Substitutions in an antibody Fv modelled against a Catenovulum DUF1904 protein

The starting design is an antibody Fv that sits on a largely helical face of a DUF1904 domain-containing protein from an unclassified Catenovulum. The structures and binding effects described here are plausible, but all are computed and none is measured.

Target sequence: MPHLRLYAVSEAVAETLSETLLPELAQLTQSPLEDYNIQLIQSQFYQAGQKSQGNPQVEVLWFERALHIQNKCAKAITNALLPYYENTDIQVAFTVIGHKQYYINGEHF

Starting design: VH: EVQLQQSGAELVRPGASVKLSCTASGFTFTDYPMHWVKQRPEQGLEWIGRIYPKLGTTRYAPKFQDKATITADTSSNTAYLQLSSLTSEDTAVYYCTRGGPPNLLSLGYWGQGTTLTVSS VL: DIQMTQTTSSLSASLGDRVTISCRASQDIGGGLNWYQQKPDGTVKLLIYYANKLQSGVPSRFSGSGSGTDYSLTISNLEQEDIATYFCQQDDKFPFTFGGGTKLEIK

Predicted structure:
Amino acid sequence: MPHLRLYAVSEAVAETLSETLLPELAQLTQSPLEDYNIQLIQSQFYQAGQKSQGNPQVEVLWFERALHIQNKCAKAITNALLPYYENTDIQVAFTVIGHKQYYINGEHF
Amino acid sequence: EVQLQQSGAELVRPGASVKLSCTASGFTFTDYPMHWVKQRPEQGLEWIGRIYPKLGTTRYAPKFQDKATITADTSSNTAYLQLSSLTSEDTAVYYCTRGGPPNLLSLGYWGQGTTLTVSS
Amino acid sequence: DIQMTQTTSSLSASLGDRVTISCRASQDIGGGLNWYQQKPDGTVKLLIYYANKLQSGVPSRFSGSGSGTDYSLTISNLEQEDIATYFCQQDDKFPFTFGGGTKLEIK
């Protein structure tokens, strides 16, 4: 953990970000790179009764960080997606998980 | 100015190996992926693979997984394509390309190409 | 692998014409479609990226369109320098794959 869930992003972009964005985030949070992964979520969007393409969306599931670190991560994520999705609103949300709510092989942190 | 200068034409025998080079200038080499593309007149363009020089990570098309090895030397700003166990099927023009701008996936800049001829 | 098909392998047109070159993907590629020009001397340039974005330095008579599986390159007001082979390529999913090319000749 952290887990980055990507919506409305191509497979090639997701793979590229795993090699470019994840190292930057690991450095910003001073965390091991191997703690980071990308989960590409296939999804369909709807708006006003119609199918829509949706905007690129990133949900970061992580242990809480100081707000200034979170802001740097949000900016890094946004800047990494902009070259691929120039005319869209890039959305980033953080979901904080407590240590006692995250289990690996049946053990929490 | 972005420039990709490829090594000269090669004439090699079947069964040999060859290493083609692509020297980059005019940009920060480690910030961009370097790709290789094969062209035969009747087969069109085929993407071989790419390397991200900063991490040294590679991705290959399945067809080339056991044929090609892509490396990079960040001290000389040079990407390499090594082709092994050469056959007549490897006779082609090989292009190096740099990903981006505007994004890292489009092949924005191309070298002049290197002609490889595999002949008995 | 995603197959890219350009059904027209060769196309003849006159100077000043408007020409449309088609490209079809074997699955939805979400606009991850690029167009390249290869001149007779082998020189290759990126023309269009992300289906319809014009690369810097490319004349505005080139335009791209399409979505899903069906894409087109349009050249308006055809010029002598446009003699080339045009390739589409998808970058939605690795491995990248190219169409077979459309050779444009001027009558």
């Amino acid at each position: 953990m952290p887990h980055l869930r990507l919506y409305a992003v191509s497979e090639a972009v997701a793979e590229t970000l795993s090699e470019t964005l994840l190292p930057e985030l690991a450095q910003l949070t001073q965390s091991p790179l191997e703690d980071y992964n990308i989960q590409l979520i296939q999804s369909q969007f709807y708006q006003a009764g119609q199918k829509s393409q949706g905007n690129p969306q990133v949900e970061v599931l992580w242990f809480e960080r100081a707000l200034h670190i979170q802001n740097k991560c949000a900016k890094a994520i946004t800047n990494a997606l902009l070259p691929y999705y120039e005319n869209t609103d890039i959305q980033v949300a953080f979901t904080v998980i407590g240590h006692k709510q995250y289990y690996i092989n049946g053990e929490h942190f | 100015e972005v420039q990709l200068q490829q090594s000269g034409a090669e004439l090699v025998r079947p069964g040999a190996s060859v290493k083609l080079s692509c020297t980059a200038s005019g940009f920060t080499f480690t910030d961009y992926p370097m790709h290789w593309v094969k062209q035969r007149p009747e087969q069109g363009l085929e993407w071989i693979g790419r390397i991200y020089p900063k991490l040294g990570t590679t991705r290959y098309a399945p067809k080339f997984q056991d044929k090609a090895t892509i490396t990079a030397d960040t001290s000389s700003n040079t990407a390499y394509l090594q082709l092994s166990s050469l056959t007549s099927e490897d006779t082609a023009v090989y292009y190096c390309t740099r990903g981006g701008p505007p994004n890292l996936l489009s092949l924005g800049y191309w070298g002049q190409g290197t002609t490889l001829t595999v002949s008995s | 692998d995603i197959q890219m098909t350009q059904t027209t392998s060769s196309l003849s047109a006159s100077l000043g014409d408007r020409v449309t070159i088609s490209c079809r993907a074997s699955q939805d590629i979400g606009g991850g479609l690029n167009w390249y020009q290869q001149k007779p001397d082998g020189t290759v340039k990126l023309l269009i990226y992300y289906a319809n974005k014009l690369q810097s330095g490319v004349p505005s008579r080139f335009s791209g369109s399409g979505s899903g599986t069906d894409y087109s390159l349009t050249i308006s007001n055809l010029e002598q320098e446009d003699i080339a082979t045009y390739f589409c390529q998808q970058d939605d999913k690795f491995p990248f794959t190219f169409g077979g090319g459309t050779k444009l000749e001027i009558k």

Antibody residues are labelled heavy or light and numbered sequentially along each chain; all other residues are the target's. In CDR-H2, heavy Arg50 and Arg59 form salt bridges with target Glu19 and Glu15, respectively. Heavy Thr57 hydrogen-bonds to Glu19, heavy Leu55 rests against it, and heavy Tyr52 covers Thr16, Glu19 and Thr20. In CDR-H3, heavy Asn103 meets Pro83 and Tyr84, while heavy Leu105 lies against Ala12, Val13 and Tyr84.

In CDR-L3, light Asp92 makes backbone hydrogen bonds with Glu11 and Ala12, light Lys93 pairs with Glu11, and light Phe94 leans on Ala12 and Glu15. Light Tyr49, in the framework, hydrogen-bonds to Glu86. Each design is built on the best one so far, called the template.

Against the starting template, heavy p.Tyr52Ser with light p.Tyr50Gln likely wins on binding. Light Tyr50, in CDR-L2, only brushes Tyr84 and Tyr85, whereas glutamine hydrogen-bonds to the Tyr84 backbone. Heavy Ser52 gives up the tyrosine's packing, but heavy Leu104 settles onto Pro83 and Tyr84, adding a backbone hydrogen bond to Pro83. These gains may outweigh the losses, and both substitutions enter the template.

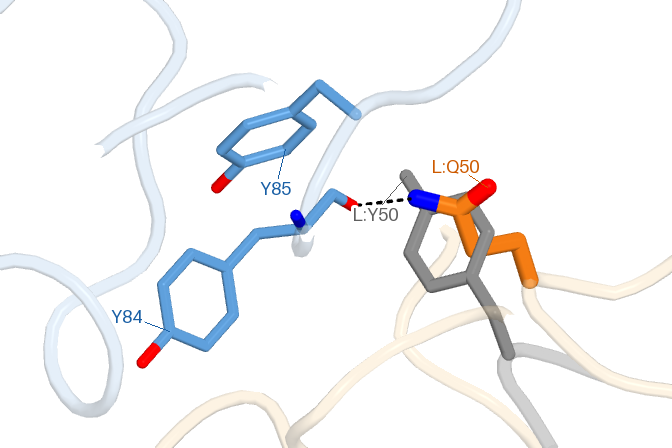
Light p.Tyr50Gln beside target Tyr84 and Tyr85, with the old side chain gray, the new one orange and target residues blue. Dashes in these pictures mark polar contacts in a single prediction; only those that persist from model to model count as bonds in the text.

Heavy p.Leu55Tyr, p.Arg59Val and p.Leu105Lys together place far below the template in predicted binding. No reliable pose emerges, so the new contacts are unknown. Valine cannot keep the salt bridge to Glu15, and lysine brings charge to where leucine meets Ala12, Val13 and Tyr84. Either could be costly.

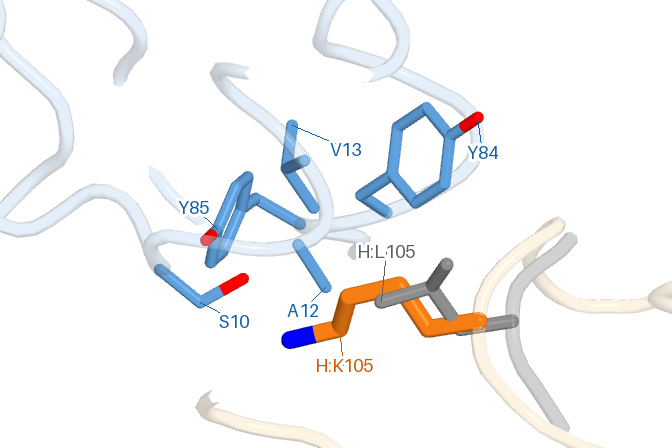
Heavy p.Leu105Lys near target Ala12, Val13 and Tyr84.

With heavy p.Asn103Pro, heavy p.Leu104Asn and light p.Asp91Gly, predicted binding comes out far weaker than the template's. Again the pose is uncertain. In the template, both heavy residues lie against Tyr84, and light Asp91 just reaches Ser10 and Ala12. Asparagine offers less nonpolar surface than leucine, while proline and glycine may reshape their loops.

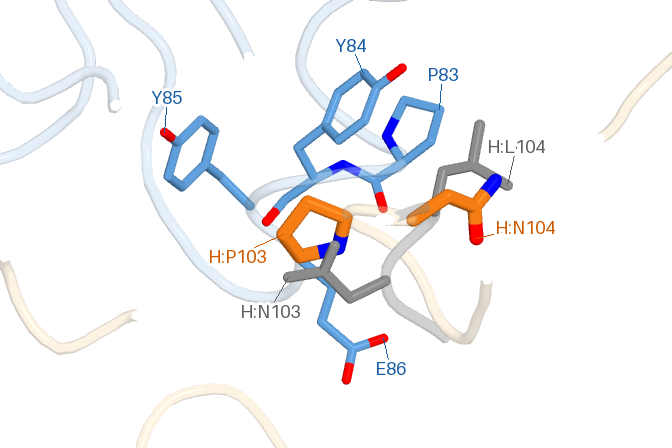
Heavy p.Leu104Asn and p.Asn103Pro, laid onto the earlier pose, near target Pro83 and Tyr84.

Heavy p.Leu55Tyr with p.Arg59His is expected to weaken binding. Heavy Tyr55 rests on Thr20, which the leucine only grazes, and heavy Arg50 gains a hydrogen bond to Thr16. Heavy His59 hydrogen-bonds to Glu15, but the salt bridge is gone. A mostly neutral histidine is probably a poorer partner for this carboxylate.

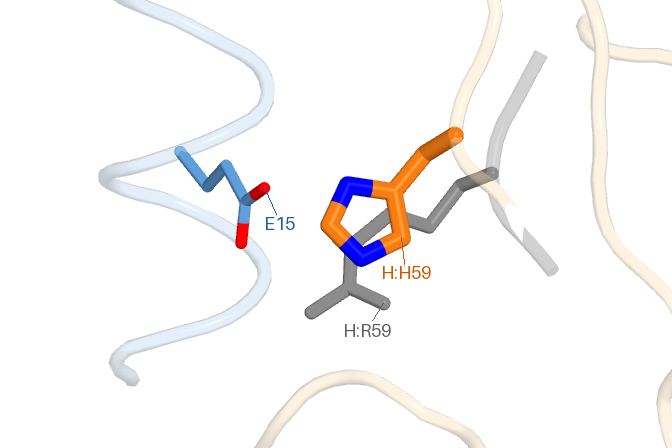
Heavy p.Arg59His beside target Glu15.

In modelled binding, the design with heavy p.Leu55Gly and light p.Lys53Ile falls far short of the template. It has no dependable pose. Heavy Leu55 makes only slight contact with Glu19 and Thr20, but light Lys53, in CDR-L2, hydrogen-bonds to the Glu86 backbone. Isoleucine's side chain cannot do that, and glycine may also loosen CDR-H2.

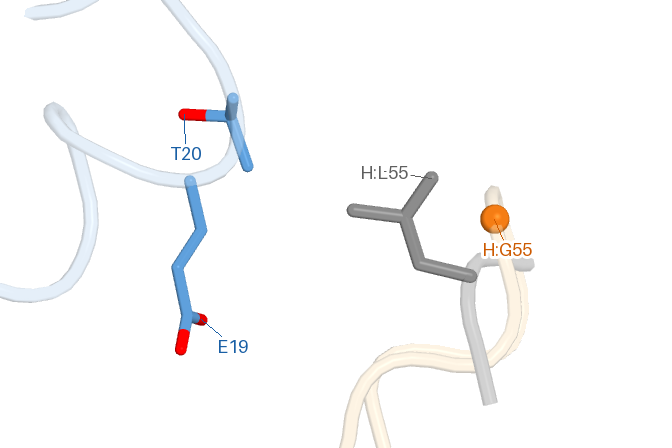
Heavy p.Leu55Gly near target Glu19 and Thr20.

Our model estimates that heavy p.Pro102Ser with light p.Asp92Asn boosts binding. The proline hardly reaches Pro83 and Glu86, while serine hydrogen-bonds to Glu86. Light Asn92 keeps the backbone bonds to Glu11 and Ala12 and sheds a negative charge, which may ease repulsion near Glu11. Both substitutions carry forward, although heavy Thr57 loses its bond to Glu19 and heavy Asn103 leaves Tyr84.

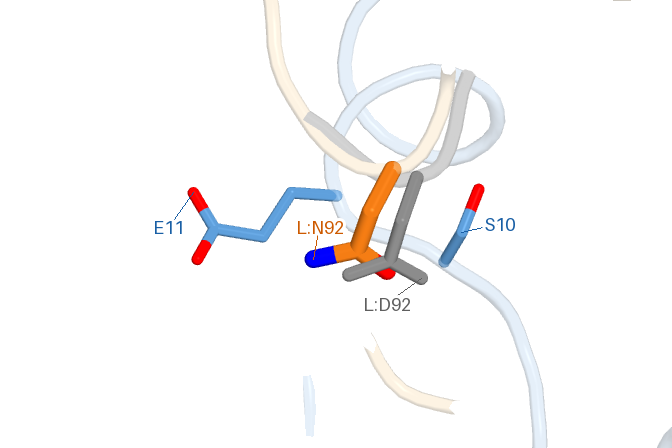
Light p.Asp92Asn beside target Ser10 and Glu11.

Against this template, heavy p.Pro33Phe, heavy p.Ser52Tyr and light p.Gly31Lys together likely win on binding. None of the replaced residues holds a steady contact. Now heavy Phe33, in CDR-H1, covers Thr16, Glu19 and Thr20, and the restored heavy Tyr52 joins it on the latter two. Light Lys31 stays clear of the target. Heavy Arg50 and Thr57 gain hydrogen bonds to Thr16 and Glu19, while heavy Ser102 and Leu104 lose theirs. Two rings spread over the helix plausibly explain the gain, and all three substitutions are kept.

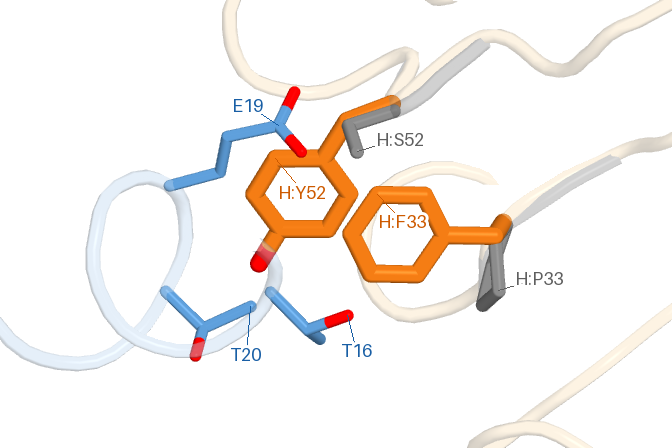
Heavy p.Pro33Phe and p.Ser52Tyr at target Thr16, Glu19 and Thr20, with the old binder laid onto the new pose.

Predicted binding places heavy p.Tyr52His with p.Leu104Tyr below the template. Heavy Tyr104 extends the leucine's contact with Tyr84 to Pro83 and Tyr85, but the smaller heavy His52 scarcely reaches Glu19 and Thr20. The lost packing may outweigh the gain, or the larger ring at heavy position 104 may fit less comfortably.

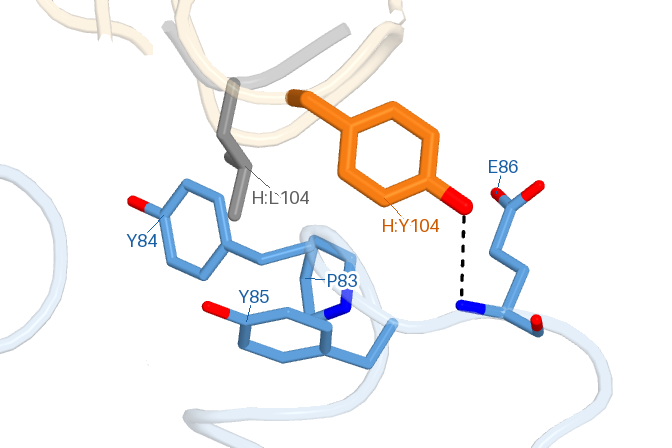
Heavy p.Leu104Tyr near target Pro83, Tyr84 and Tyr85, with the old binder laid onto the new pose.

With light p.Asp91Phe and p.Phe94Tyr, computed binding comes out far weaker. Light Phe91 remains at the margin of the interface, and light Tyr94 keeps the packing against Ala12 and Glu15. Elsewhere, heavy Phe33 leaves Glu19 and heavy Arg50 loses its bond to Thr16. Added bulk may disturb the fit, but the local contacts do not explain so large a drop.

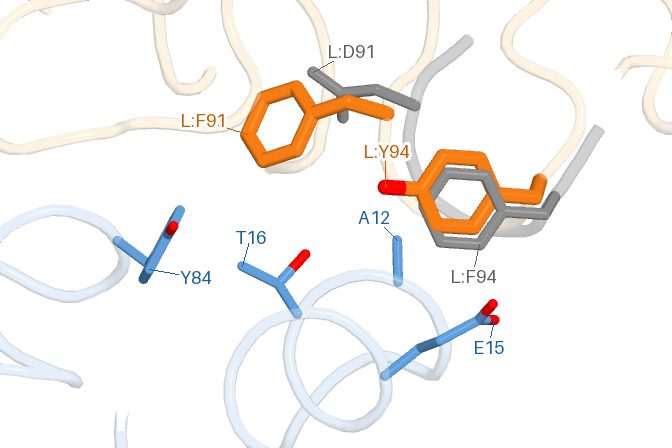
Light p.Phe94Tyr and p.Asp91Phe near target Ala12, Glu15, Thr16 and Tyr84.

Heavy p.Arg50Met, heavy p.Leu105Ile and light p.Asp91Met are together expected to weaken binding greatly. Heavy Met50 loses the arginine's links to Thr16 and Glu19. Heavy Ile105 only skims Tyr84 and Tyr85, where leucine sits against Ala12 and Tyr84, and light Met91 stays marginal. The pose shifts and heavy Phe33 loses its packing. Heavy Arg59 picks up a salt bridge to Glu19, apparently too little to compensate.

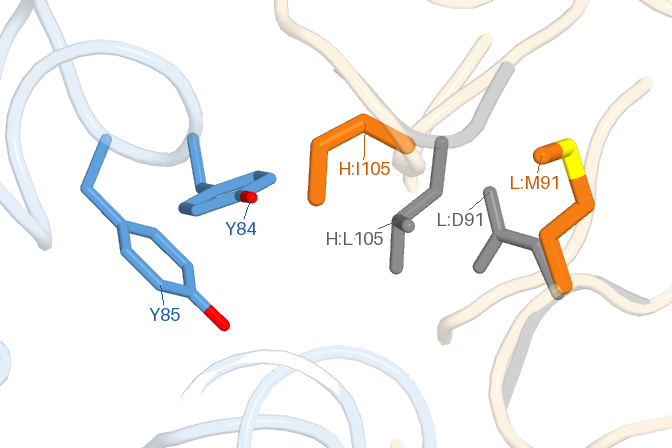
Heavy p.Leu105Ile and light p.Asp91Met near target Tyr84 and Tyr85, with the old binder laid onto the new pose.

The design with heavy p.Leu55Phe, heavy p.Thr57Tyr and light p.Gln50Trp underperforms the template in predicted binding. Heavy position 55 trades contact with Glu19 for Pro23. Heavy Tyr57 lies against Glu19 without the threonine's hydrogen bond, and light Trp50 rests on Tyr85 without the glutamine's bond, by now to the Pro83 backbone. Extra aromatic surface seems not to repay these polar contacts.

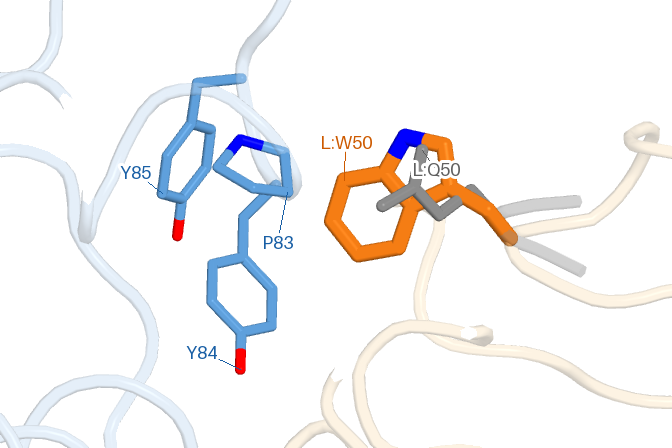
Light p.Gln50Trp near target Pro83, Tyr84 and Tyr85.

Our model estimates that heavy p.Leu105Asp with light p.Gln50Tyr sharply diminishes binding. Light Tyr50 exchanges the bond to the Pro83 backbone for one to the Tyr84 backbone, with some packing. Heavy Asp105 hydrogen-bonds to Thr16 but abandons Ala12 and Tyr84. Putting a carboxylate by a nonpolar patch on an acidic face is the likelier cost.

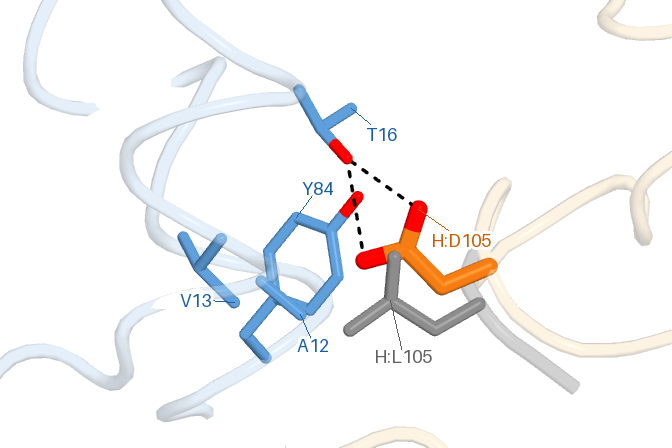
Heavy p.Leu105Asp near target Ala12, Val13, Thr16 and Tyr84.

Against the template, light p.Gly30Ser with p.Gly32Phe likely wins on binding. Neither CDR-L1 glycine holds a steady contact, nor does the new serine. Light Phe32, however, nestles against Ser10, Val13, Tyr84 and Tyr85, plausibly filling unused space between two target segments. Heavy Leu104 also gains Pro83, heavy Leu105 gains Thr16, and light Lys53 hydrogen-bonds to the Pro83 backbone. Both substitutions join the template.

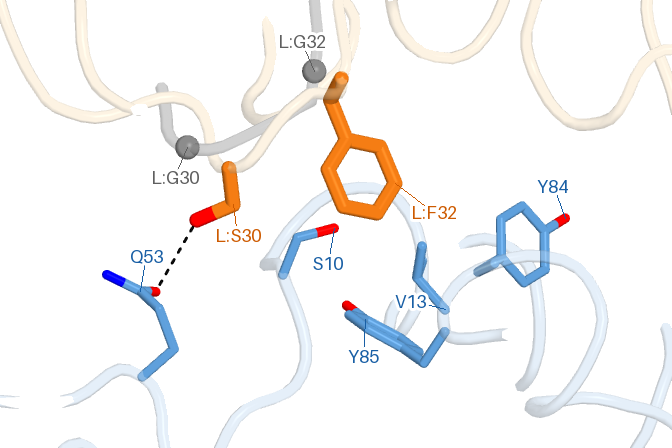
Light p.Gly32Phe and p.Gly30Ser near target Ser10, Val13, Tyr84 and Tyr85.

Heavy p.Phe33Ile with light p.Lys53Arg places far below the template in computed binding. The isoleucine only grazes Thr16, where the ring spans Thr16, Glu19 and Thr20. Arginine preserves the lysine's salt bridge to Glu86 but not its bond to Pro83, and heavy Leu104 leaves Pro83 and Tyr84. Hydrophobicity and charge are both conserved, so shape probably matters too.

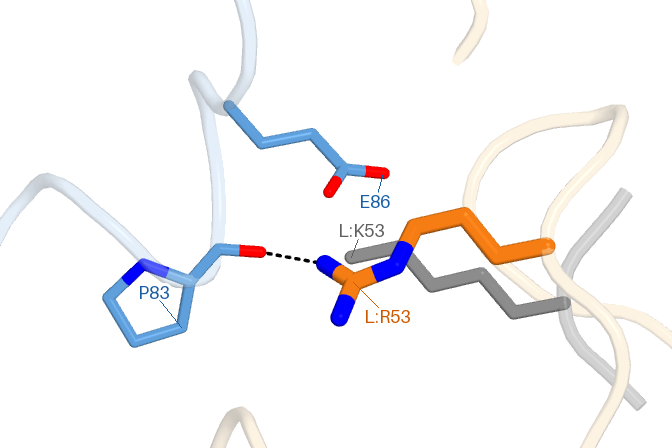
Light p.Lys53Arg beside target Pro83 and Glu86.

With heavy p.Arg59Asn, light p.Gln50Tyr and light p.Lys53His, predicted binding comes out much weaker. Heavy Asn59 hardly reaches Glu15, and light His53 hydrogen-bonds to Glu86 but loses the Pro83 bond. Light position 50 only brushes Tyr84 either way. Losing the salt bridges to both glutamates is the likely reason.

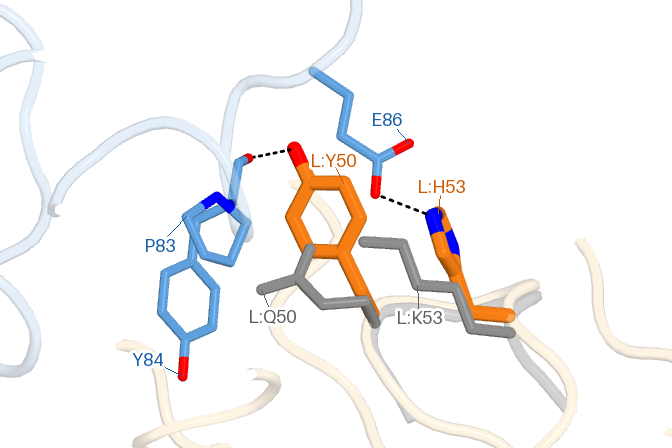
Light p.Lys53His and p.Gln50Tyr near target Pro83, Tyr84 and Glu86.

Heavy p.Thr57Ser with light p.Phe96Ile is expected to weaken binding greatly. Serine keeps the hydrogen bond to Glu19, and light position 96 loses only a faint touch on Ala12. Light Lys53 loses its Pro83 bond, while light Lys93 gains a salt bridge to Glu11. These small changes leave the drop unexplained, though light Phe96 may support the surrounding loops.

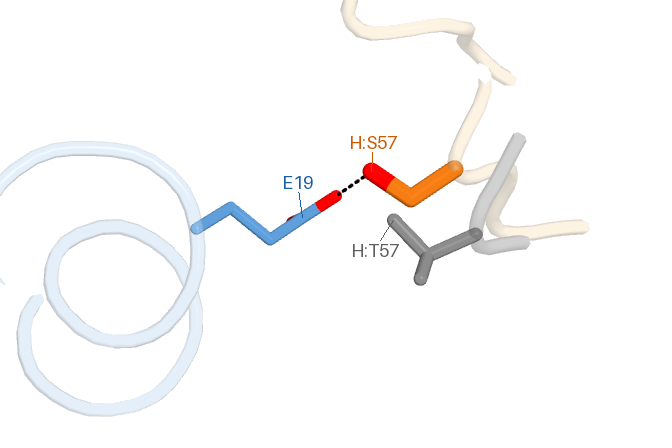
Heavy p.Thr57Ser beside target Glu19.

The design with light p.Asp28Thr and p.Lys93Asn roughly parallels the template in modelled binding. Light position 28, in CDR-L1, has no steady contact with either side chain. Light Asn93 hydrogen-bonds to Glu11 in place of the lysine's packing, and heavy Arg59 gains a salt bridge there. The exchange appears even, and the template stays unchanged.

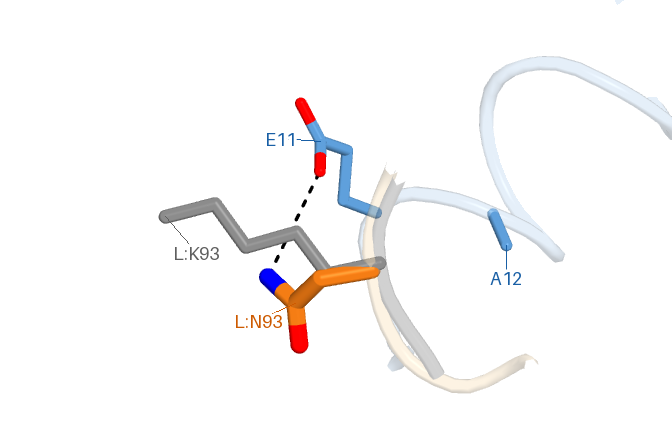
Light p.Lys93Asn near target Glu11 and Ala12.

Our model estimates that heavy p.Arg50Gln with p.Leu105Val severely diminishes binding. Neither new residue holds a steady contact, and the Fv adopts a different pose. Neutral glutamine cannot form the salt bridge to Glu19, and valine is probably too short to span Ala12, Thr16 and Tyr84 as leucine does.

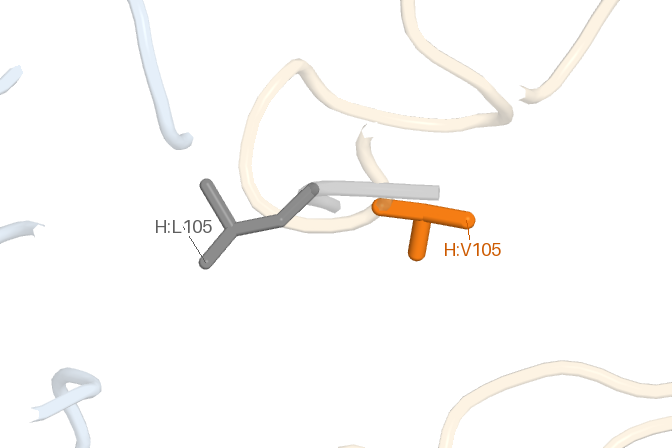
Heavy p.Leu105Val, with the old binder laid onto the new pose and no target residue close enough to draw.

The best design overall is the template established by light p.Gly30Ser and p.Gly32Phe. It also carries heavy p.Pro33Phe and p.Pro102Ser and light p.Gly31Lys, p.Tyr50Gln and p.Asp92Asn, with heavy Tyr52 restored. Its modelled interface is confident, and its predicted binding is far better than the start's.

Final design: VH: EVQLQQSGAELVRPGASVKLSCTASGFTFTDYFMHWVKQRPEQGLEWIGRIYPKLGTTRYAPKFQDKATITADTSSNTAYLQLSSLTSEDTAVYYCTRGGPSNLLSLGYWGQGTTLTVSS VL: DIQMTQTTSSLSASLGDRVTISCRASQDISKFLNWYQQKPDGTVKLLIYQANKLQSGVPSRFSGSGSGTDYSLTISNLEQEDIATYFCQQDNKFPFTFGGGTKLEIK

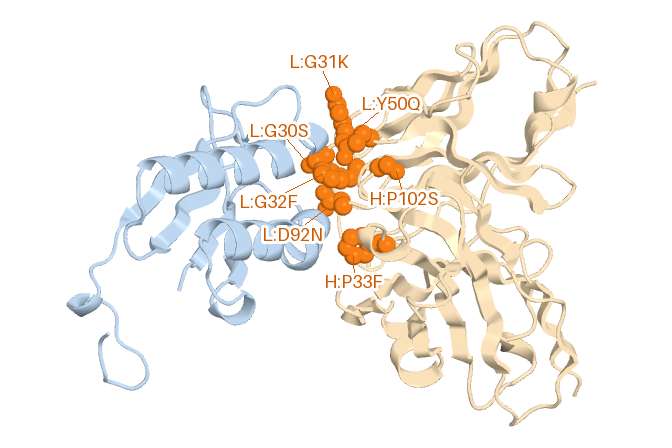
The whole final complex, with the target pale blue, the binder pale orange and side chains that differ from the start as orange spheres.

Because substitutions always come in groups, each position's role is an inference. The predictions favor positive charges facing the target's glutamates: heavy Arg50 at Glu19, heavy Arg59 at Glu15 and light Lys53 at Glu86. They favor aromatic rings at heavy positions 33 and 52, over the Thr16 to Thr20 stretch, and at light position 32, against Val13, Tyr84 and Tyr85. Leucines suit heavy positions 104 and 105, on either Pro83 and Tyr84 or Ala12, Thr16 and Tyr84. Heavy Leu55 and Thr57 complete the contact with Glu19, while light Asn92 and Phe94 hold the Ser10 to Ala12 segment largely through hydrogen bonds. Light position 93 appears to accept lysine or asparagine.

The predictions argue against removing those positive charges, putting charged or beta-branched residues at heavy position 105, and trading hydrogen bonds for bulk at heavy position 57. They also suggest leaving light Asp91 and Phe96 alone: both contribute little direct contact, yet every design that changes either is predicted to bind far more weakly.